Substitutions in a minibinder against a DUF7768 domain-containing protein

The target is a DUF7768 domain-containing protein: MTKVFIASRIGAKTKKQFEKNLNRMKAFARFALLQGYEPEATGIYYCQFMNDFDQKEREWGIERGQERLKECKEIWVLEDGMAFSEGVTRDRKIARENDLLERVWNVDTVENYLKGNDPYGYELWLKSK

The starting minibinder: MSDAEVRAAVEAALRQLEERPDSPEVTAEAPSARSDADRIARVLRRELRRRGRPSGIRIVIRA

Predicted complex (target, then binder):
């Protein structure tokens, strides 16, 4: 399966917003799997054993994630009409430098697909709002 | 997408490059269908290679 990097915001000022961001990335990773791709969701992975609210550990996880991004064939981003976050913008720059294909998915496209095809992923998506 | 529709999407993306030769990216729109995006990307990479640009240009597929 083609490996795709899931570029979605994780860091937040509050635990509540952090959990929402985590749920959004989980749902987007499920969407990639359902499209037949292998999702590389480093934000989900590293937050299982690194404390993203500690600045040093957050930077450590970001550095590790950037190395795994270079091993991907594609970068996947969500578009909602707003500017990309600083983290997503940084990921997109590295992806271009490494000749990854960029896939831009409208949030409505993903939501409608999950609603019709993945009840659990749709639940995660709704919790991310 | 028909072969003609894929070709039209590729040509539209390549016209962006003709208008802005120093652009860091070219963008094509595709339905959410996986095979259409792969077809467009494959044709675009081939055309960019033929034009002496095998790397350094971001290919963006929107859905």
């Amino acid at each position: 399966m083609t490996k795709v990097f899931i570029a979605s915001r994780i860091g937040a000022k509050t635990k509540k917003q952090f959990e929402k961001n985590l749920n959004r990335m989980k749902a987007f990773a499920r969407f990639a799997l359902l499209q037949g791709y292998e999702p590389e969701a480093t934000g989900i992975y590293y937050c299982q054993f690194m404390n993203d609210f500690d600045q040093k550990e957050r930077e450590w996880g970001i550095e590790r994630g950037q190395e795994r991004l270079k091993e991907c064939k594609e970068i996947w981003v969500l578009e909602d009409g707003m500017a990309f976050s600083e983290g997503v913008t940084r990921d997109r720059k590295i992806a271009r430098e490494n000749d990854l294909l960029e896939r831009v998915w409208n949030v409505d496209t993903v939501e409608n697909y999950l609603k019709g095809n993945d009840p659990y992923g749709y639940e995660l998506w709704l919790k991310s709002k | 997408m028909s072969d003609a529709e894929v070709r039209a999407a590729v040509e539209a993306a390549l016209r962006q490059l003709e208008e802005r030769p120093d652009s860091p990216e070219v963008t094509a729109e595709a339905p959410s269908a996986r095979s259409d995006a792969d077809r467009i990307a494959r044709v675009l990479r081939r055309e960019l290679r033929r034009r002496g640009r095998p790397s350094g240009i971001r290919i963006v597929i929107r859905a």

All structures and binding outcomes here are computed predictions, not measurements.

1. For the G56A/R58N/I59V variant, predicted binding to the target deteriorates. In the starting binder, Arg58 on the second strand forms a salt bridge with target Glu102, Ile59 rests against target Leu101, and the backbone of loop residue Gly56 hydrogen-bonds to target Asp99. Shorter side chains at 58 and 59 may lose their reach, but the variant cannot be placed reliably enough to tell. The starting design remains the parent sequence.

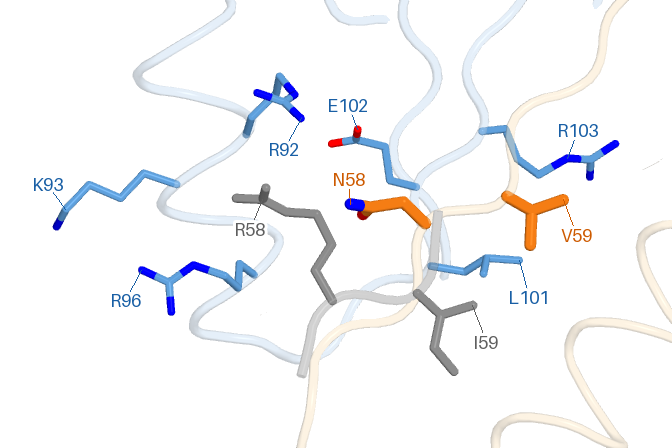
R58N and I59V laid onto the earlier pose near target Arg92, Arg96, Leu101 and Glu102, with old side chains gray, new ones orange and target residues blue. Throughout, dashed lines are the polar contacts of just the one model drawn; the text follows the consensus of the predictions, so the two can differ.

2. A37P/D38Y/V60I is predicted to weaken binding sharply. In the parent sequence, Ala37 and Asp38 sit in the second helix, the former grazing target Arg103 and the latter hydrogen-bonding to target Tyr37 near the like-charged Glu74. Binder Val60 lies against target Glu102 and Val104. There is no dependable structure to show what the replacements do, and they are dropped.

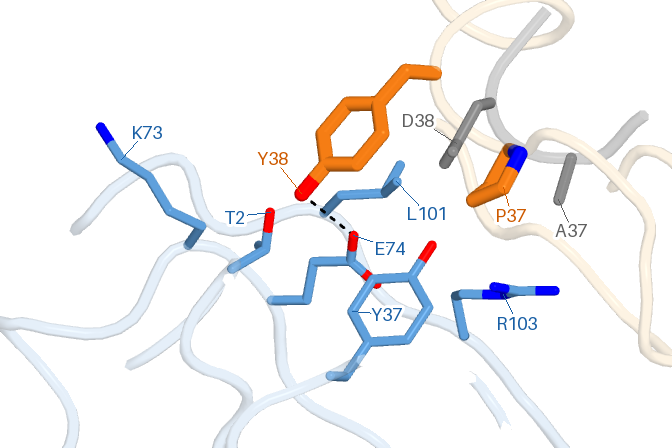
D38Y and A37P with target Tyr37, Lys73, Glu74, Leu101 and Arg103.

3. The short version for A37P/V60I: binding is expected to be much worse. Again the binder finds no convincing position. Since it keeps Asp38 this time, the loss does not require the tyrosine. The helix proline, the larger strand residue or their combination is poorly tolerated in this background.

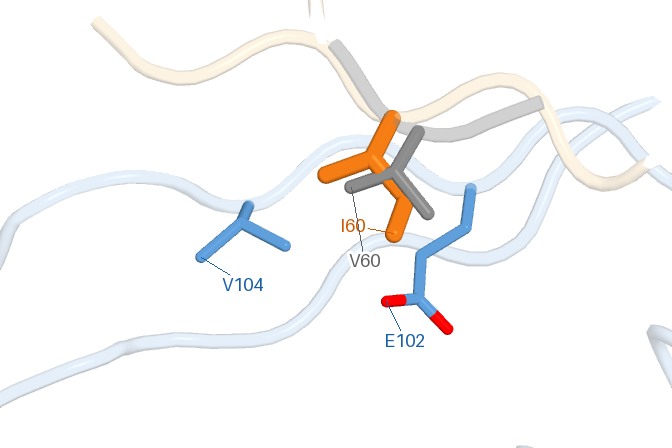
V60I beside target Glu102 and Val104.

4. For the R58K/I59A/A63I variant, modelled binding deteriorates. All three substitutions lie on the binder strand that pairs with the target's backbone. Lysine keeps the charge at 58, alanine removes most of the side chain that met target Leu101, and isoleucine adds bulk where Ala63 touched target Trp105. The new complex is too uncertain to single out a cause.

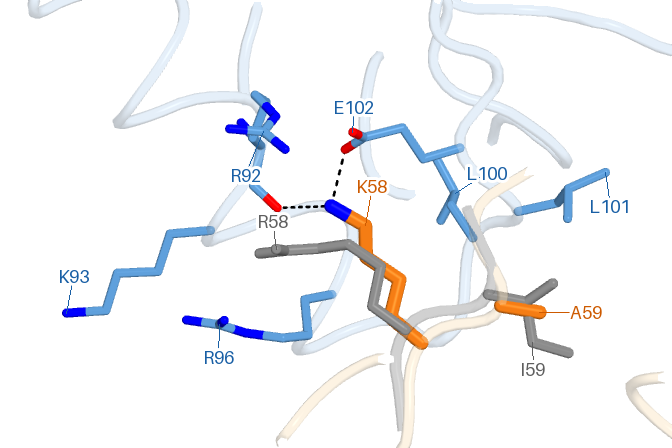
R58K and I59A with target Arg92, Arg96, Leu101 and Glu102.

5. D38Y/A41R/R58H greatly improves predicted binding. Binder Tyr38 replaces an acid near target Glu74 with a ring that hydrogen-bonds to it and also leans on Lys73 and Leu101. Binder Arg41 keeps the Leu101 contact and forms a salt bridge with target Asp99, as binder Arg45 now does too. His58 trades the salt bridge to target Glu102 for a hydrogen bond and, being mostly neutral, should sit more comfortably beside target Arg92 and Arg96. Relief of charge repulsion plausibly outweighs lost contacts such as binder Arg34's bond to target Tyr37, though no substitution is isolated. This becomes the parent sequence.

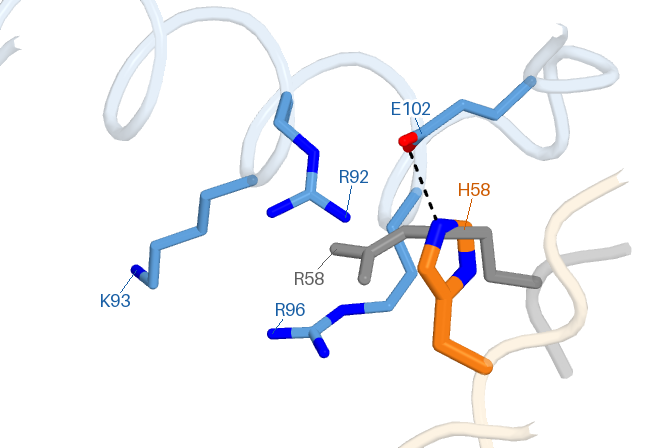
R58H among target Arg92, Lys93, Arg96 and Glu102.

6. The short version for A33I/V60I/A63V: likely no change in computed binding. Loop residue Ala33 had no lasting contact, whereas Ile33 reaches a largely aromatic target patch including Phe31, Trp105 and Tyr113. Ile60 keeps valine's partners, and Val63 adds a backbone bond to target Asn106. Those gains may be offset as binder Ile61 leaves target Leu101 and binder Arg41 loses its bond to the backbone of target Asp99. The parent sequence stays.

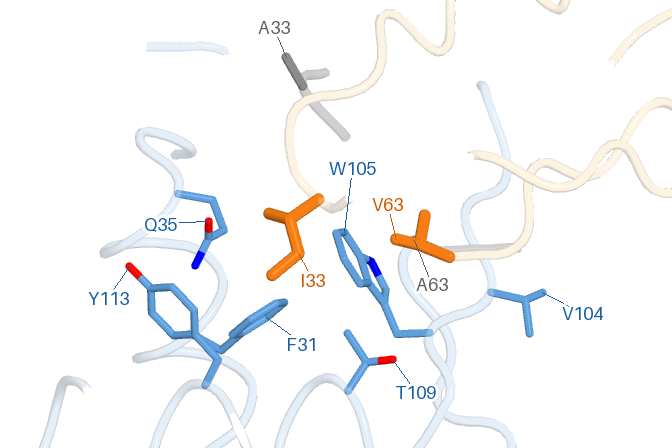
A33I and A63V near target Phe31, Trp105 and Tyr113, with the old binder laid onto the new pose.

7. For the R34G/V60I/A63V variant, binding is expected to deteriorate. Binder positions 60 and 63 keep their partners, Gly34 gives up a faint contact with target Tyr37, and binder Tyr38 slips off target Lys73. Glycine could make the loop more flexible and costlier to order, but the contact changes alone explain little.

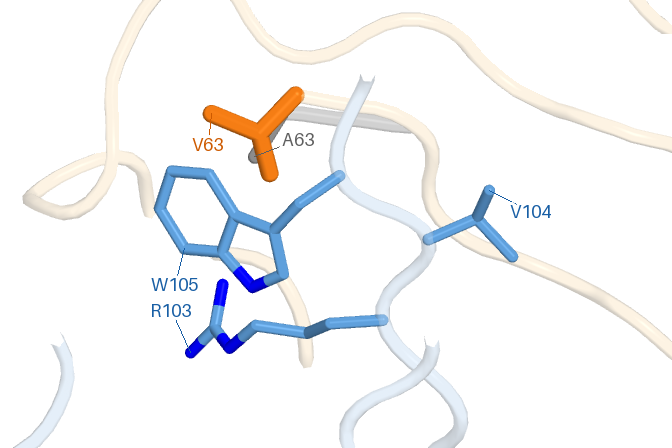
A63V with target Arg103, Val104 and Trp105.

8. R34M/A37I/A63V severely weakens predicted binding. Binder Ala37 sits directly against target Leu101, so a branched isoleucine might crowd that spot. The variant also shares the loss of Arg34 and the gain of Val63 with the previous one, and without a trustworthy bound structure these possibilities cannot be separated.

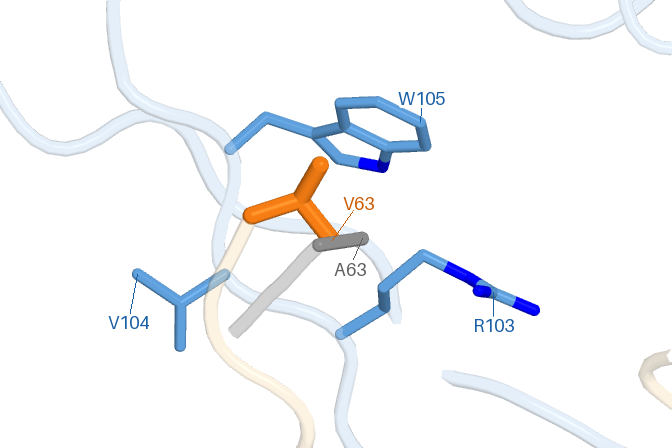
A63V alongside the target stretch from Arg103 to Trp105.

9. The short version for P24E/R53Y: better predicted binding. Both sites are in binder loops, and neither had a steady contact. Glu24 now just brushes target Arg96, while Tyr53 still has no regular partner. A more negative binder may suit the basic patch around target Arg92 and Arg96, but direct contacts do not account for the gain. Both substitutions are carried forward.

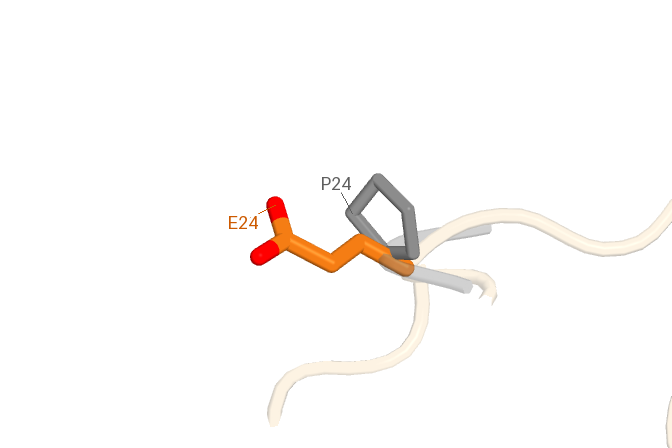
P24E, with no target residue close enough to be drawn.

10. For the E29T/A33I/A37P variant, modelled binding improves. Ile33 gives up a backbone bond to target Tyr37 but extends from target Trp105 to Tyr113. Pro37 touches target Arg103 as well as Leu101, and Thr29, on the first strand, stays out of the interface. Binder Ala63 gains a backbone bond to target Asn106, while binder Arg41 and Ile61 let go of target Asp99 and Leu101, respectively. Broader nonpolar contact may be the reason. All three join the parent sequence, including the proline from variants 2 and 3, which suggests that its surroundings matter.

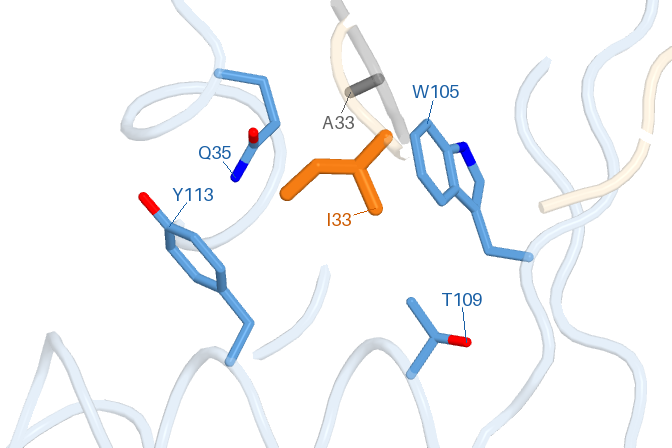
A33I near target Gln35, Trp105, Thr109 and Tyr113, with the old binder laid onto the new pose.

11. E24Q/I59V/V60F is computed to weaken binding drastically. Gln24 removes a negative charge near target Arg96, and Val59 trims a residue that only skimmed target Glu102. Phe60 puts a large ring where valine fitted against target Glu102 and Val104. Crowding there is a reasonable guess, but no reliable complex emerges to support it.

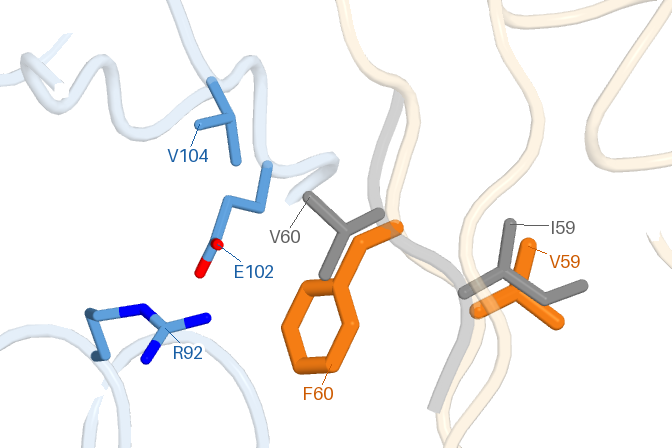
V60F and I59V with target Arg92, Glu102 and Val104.

12. The short version for H58R/I61R/A63W: far worse predicted binding. The placement is uncertain, so the clues come from the parent sequence. Arg58 restores positive charge beside target Arg96, Arg61 adds another where the binder backbone pairs with target Glu102 and Val104, and Trp63 needs far more room against target Trp105 than alanine does. Any of these could upset the strand pairing.

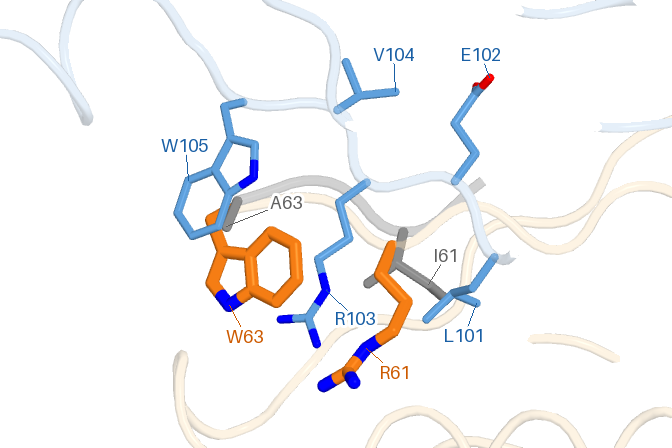
A63W and I61R along the target strand from Leu101 to Trp105.

13. For the S35A/G56S/V60I variant, binding is predicted to improve. The partners stay the same: binder residue 35 grazes target Arg103, the backbone of 56 bonds to target Arg96, and 60 lies across target Glu102 and Val104. Binder Arg45 even loses its salt bridge to target Asp99. Isoleucine may fill its site better, or serine may steady the loop, but the contacts do not settle it, and earlier combinations containing V60I brought no gain. This is the new parent sequence.

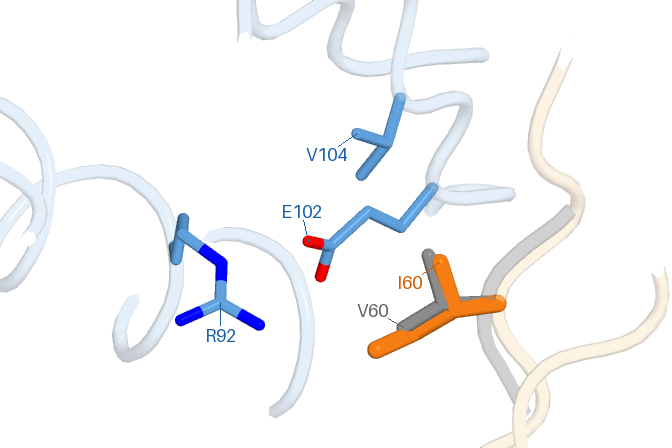
V60I with target Arg92, Glu102 and Val104.

14. E24R/I33L/Y38R weakens modelled binding. Leu33 still meets target Trp105 and Tyr113, and Arg38 forms a salt bridge with target Glu74 while staying against Leu101. The clearer losses are at the basic patch: binder residues 24 and 56 lose their backbone bonds to target Arg96, and binder Glu25 loses its salt bridge to target Arg92. Reversing the charge at 24 may push this region away, although losing the ring at 38 could also contribute.

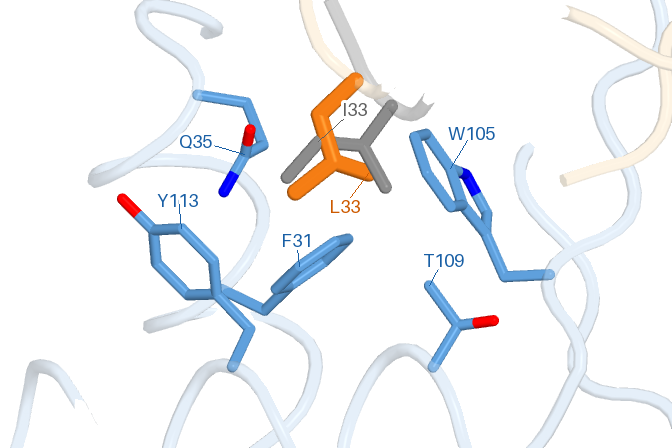
I33L among target Phe31, Gln35, Trp105, Thr109 and Tyr113.

15. The short version for I33P/R62L/A63V: a large expected loss of binding. Pro33 retains target Trp105 but no longer reaches Tyr113. Leu62 touches target Val104 as arginine did, and Val63 keeps its backbone bonds while adding contact with target Arg103. These changes look small for such a drop, so proline's constraint on the loop or the missing charge at 62 may also matter.

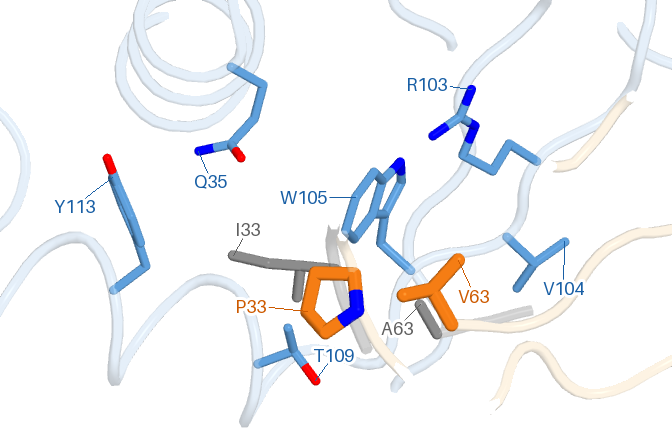
A63V and I33P with target Arg103, Trp105 and Tyr113.

16. For the Y38E/A63R variant, predicted binding persists about unchanged. Glu38 holds on to target Leu101 but loses tyrosine's contacts with Glu74, and binder Glu25 parts from target Arg92. In possible compensation, binder Ile33 spreads onto target Gln35 and Thr109. Arg63 stays against target Trp105 and exchanges its backbone bond to Asn106 for one to Thr109, so the binder's last position can apparently hold a long, flexible side chain. Neither substitution is kept.

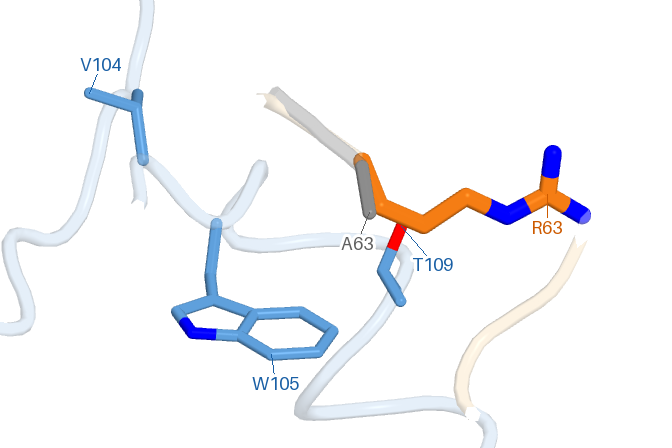
A63R beside target Val104, Trp105 and Thr109.

17. H58Q/I60N is predicted to weaken binding greatly. Gln58 remains against target Arg96 but lacks histidine's hydrogen bond to Glu102, and polar Asn60 loses the hydrophobic contact with target Val104. Each removes a side-chain interaction along the paired strands, so both may share in the loss.

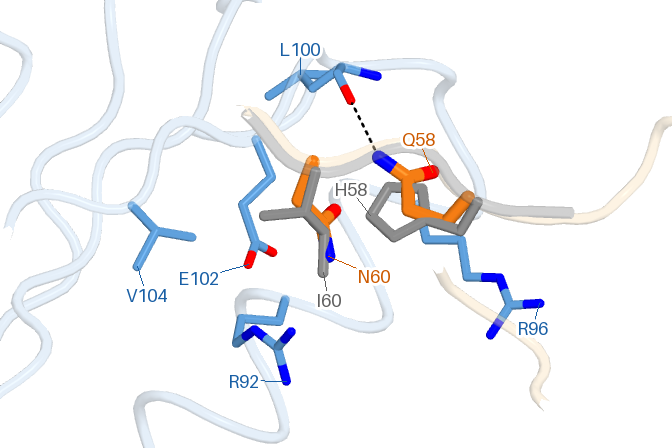
I60N and H58Q with target Arg92, Arg96, Glu102 and Val104.

18. The short version for E25H/H58S: worse computed binding. On the binder's first strand, His25 replaces the salt bridge to target Arg92 with a glancing touch on Arg96. Ser58 contacts target Arg96 but does not bond to Glu102, and binder Ser56 loses its backbone bond to Arg96. Together with the glutamine variant, this suggests that neutrality alone is not enough at 58.

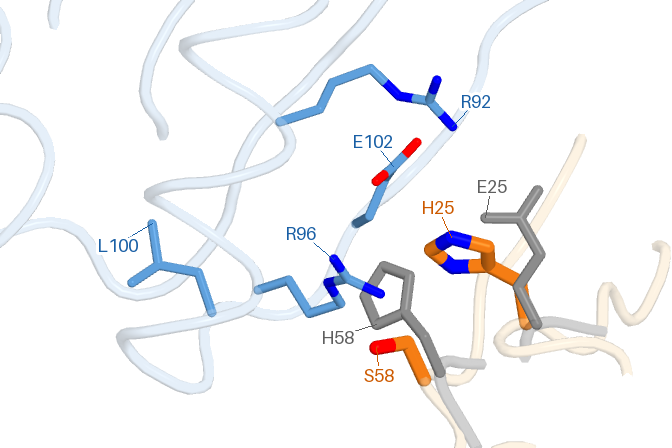
H58S and E25H with target Arg92, Arg96, Leu100 and Glu102.

19. For the I33P/H58R/I60V variant, modelled binding deteriorates steeply. Pro33 leaves target Trp105 and Tyr113, and Arg58 lies against the like-charged target Arg92 and Arg96 with no bond to Glu102. Val60 keeps the same partners, but binder Ala63 loses its backbone bond to target Asn106. Binder Arg41 and Arg45 regain their salt bridges to target Asp99, which evidently does not make up the difference.

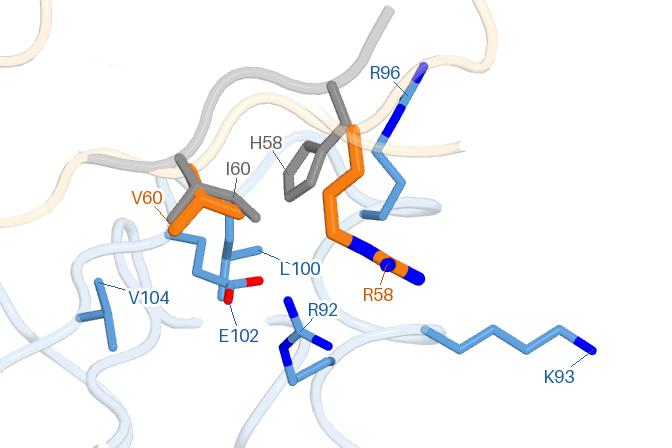
H58R and I60V with target Arg92, Arg96, Glu102 and Val104.

The best design overall is variant 13, which carries P24E/E29T/A33I/S35A/A37P/D38Y/A41R/R53Y/G56S/R58H/V60I and is predicted to bind far better than the start, with a confidently modelled interface: MSDAEVRAAVEAALRQLEERPDSEEVTATAPSIRADPYRIRRVLRRELRRRGYPSSIHIIIRA

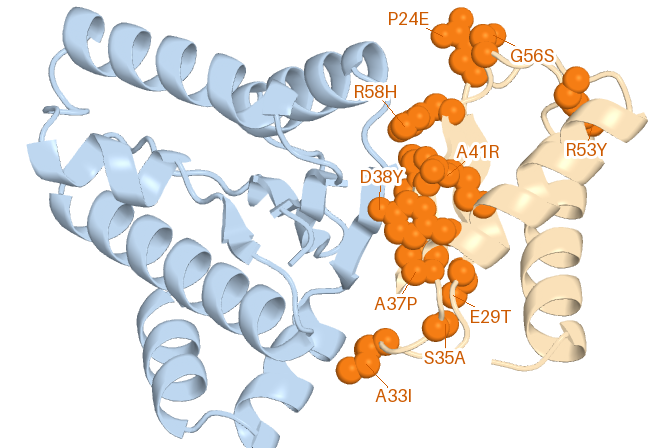
The whole final complex, with the target pale blue, the binder pale orange and side chains that differ from the start as orange spheres.

The predictions favor a binder strand whose backbone, at positions 61 and 63, pairs with target Glu102, Val104 and Asn106. Because substitutions always come in groups here, the preference at each position is an inference. Along that strand, the favored residues are histidine at 58, which bonds to target Glu102 without bringing a full positive charge to Arg92 and Arg96, and isoleucine or valine at 60 against target Val104. Alanine is sufficient at 63, and every variant that replaces binder Ile59, Ile61 or Arg62 fares worse.

Around the strand, the predictions favor isoleucine at 33 against target Trp105 and Tyr113, and a helix face that covers target Leu101 with Pro37, Tyr38 and Arg41. The tyrosine also bonds to target Glu74, though one combination tolerates glutamate there, and the proline succeeds only in the later background. Acidic residues at binder positions 24 and 25 complement target Arg96 and Arg92, while salt bridges to target Asp99 appear dispensable.

The predictions argue against positive charge at binder position 24 or 58, a side chain at 58 that cannot bond to target Glu102, a polar or bulky aromatic residue at 60, and proline at 33.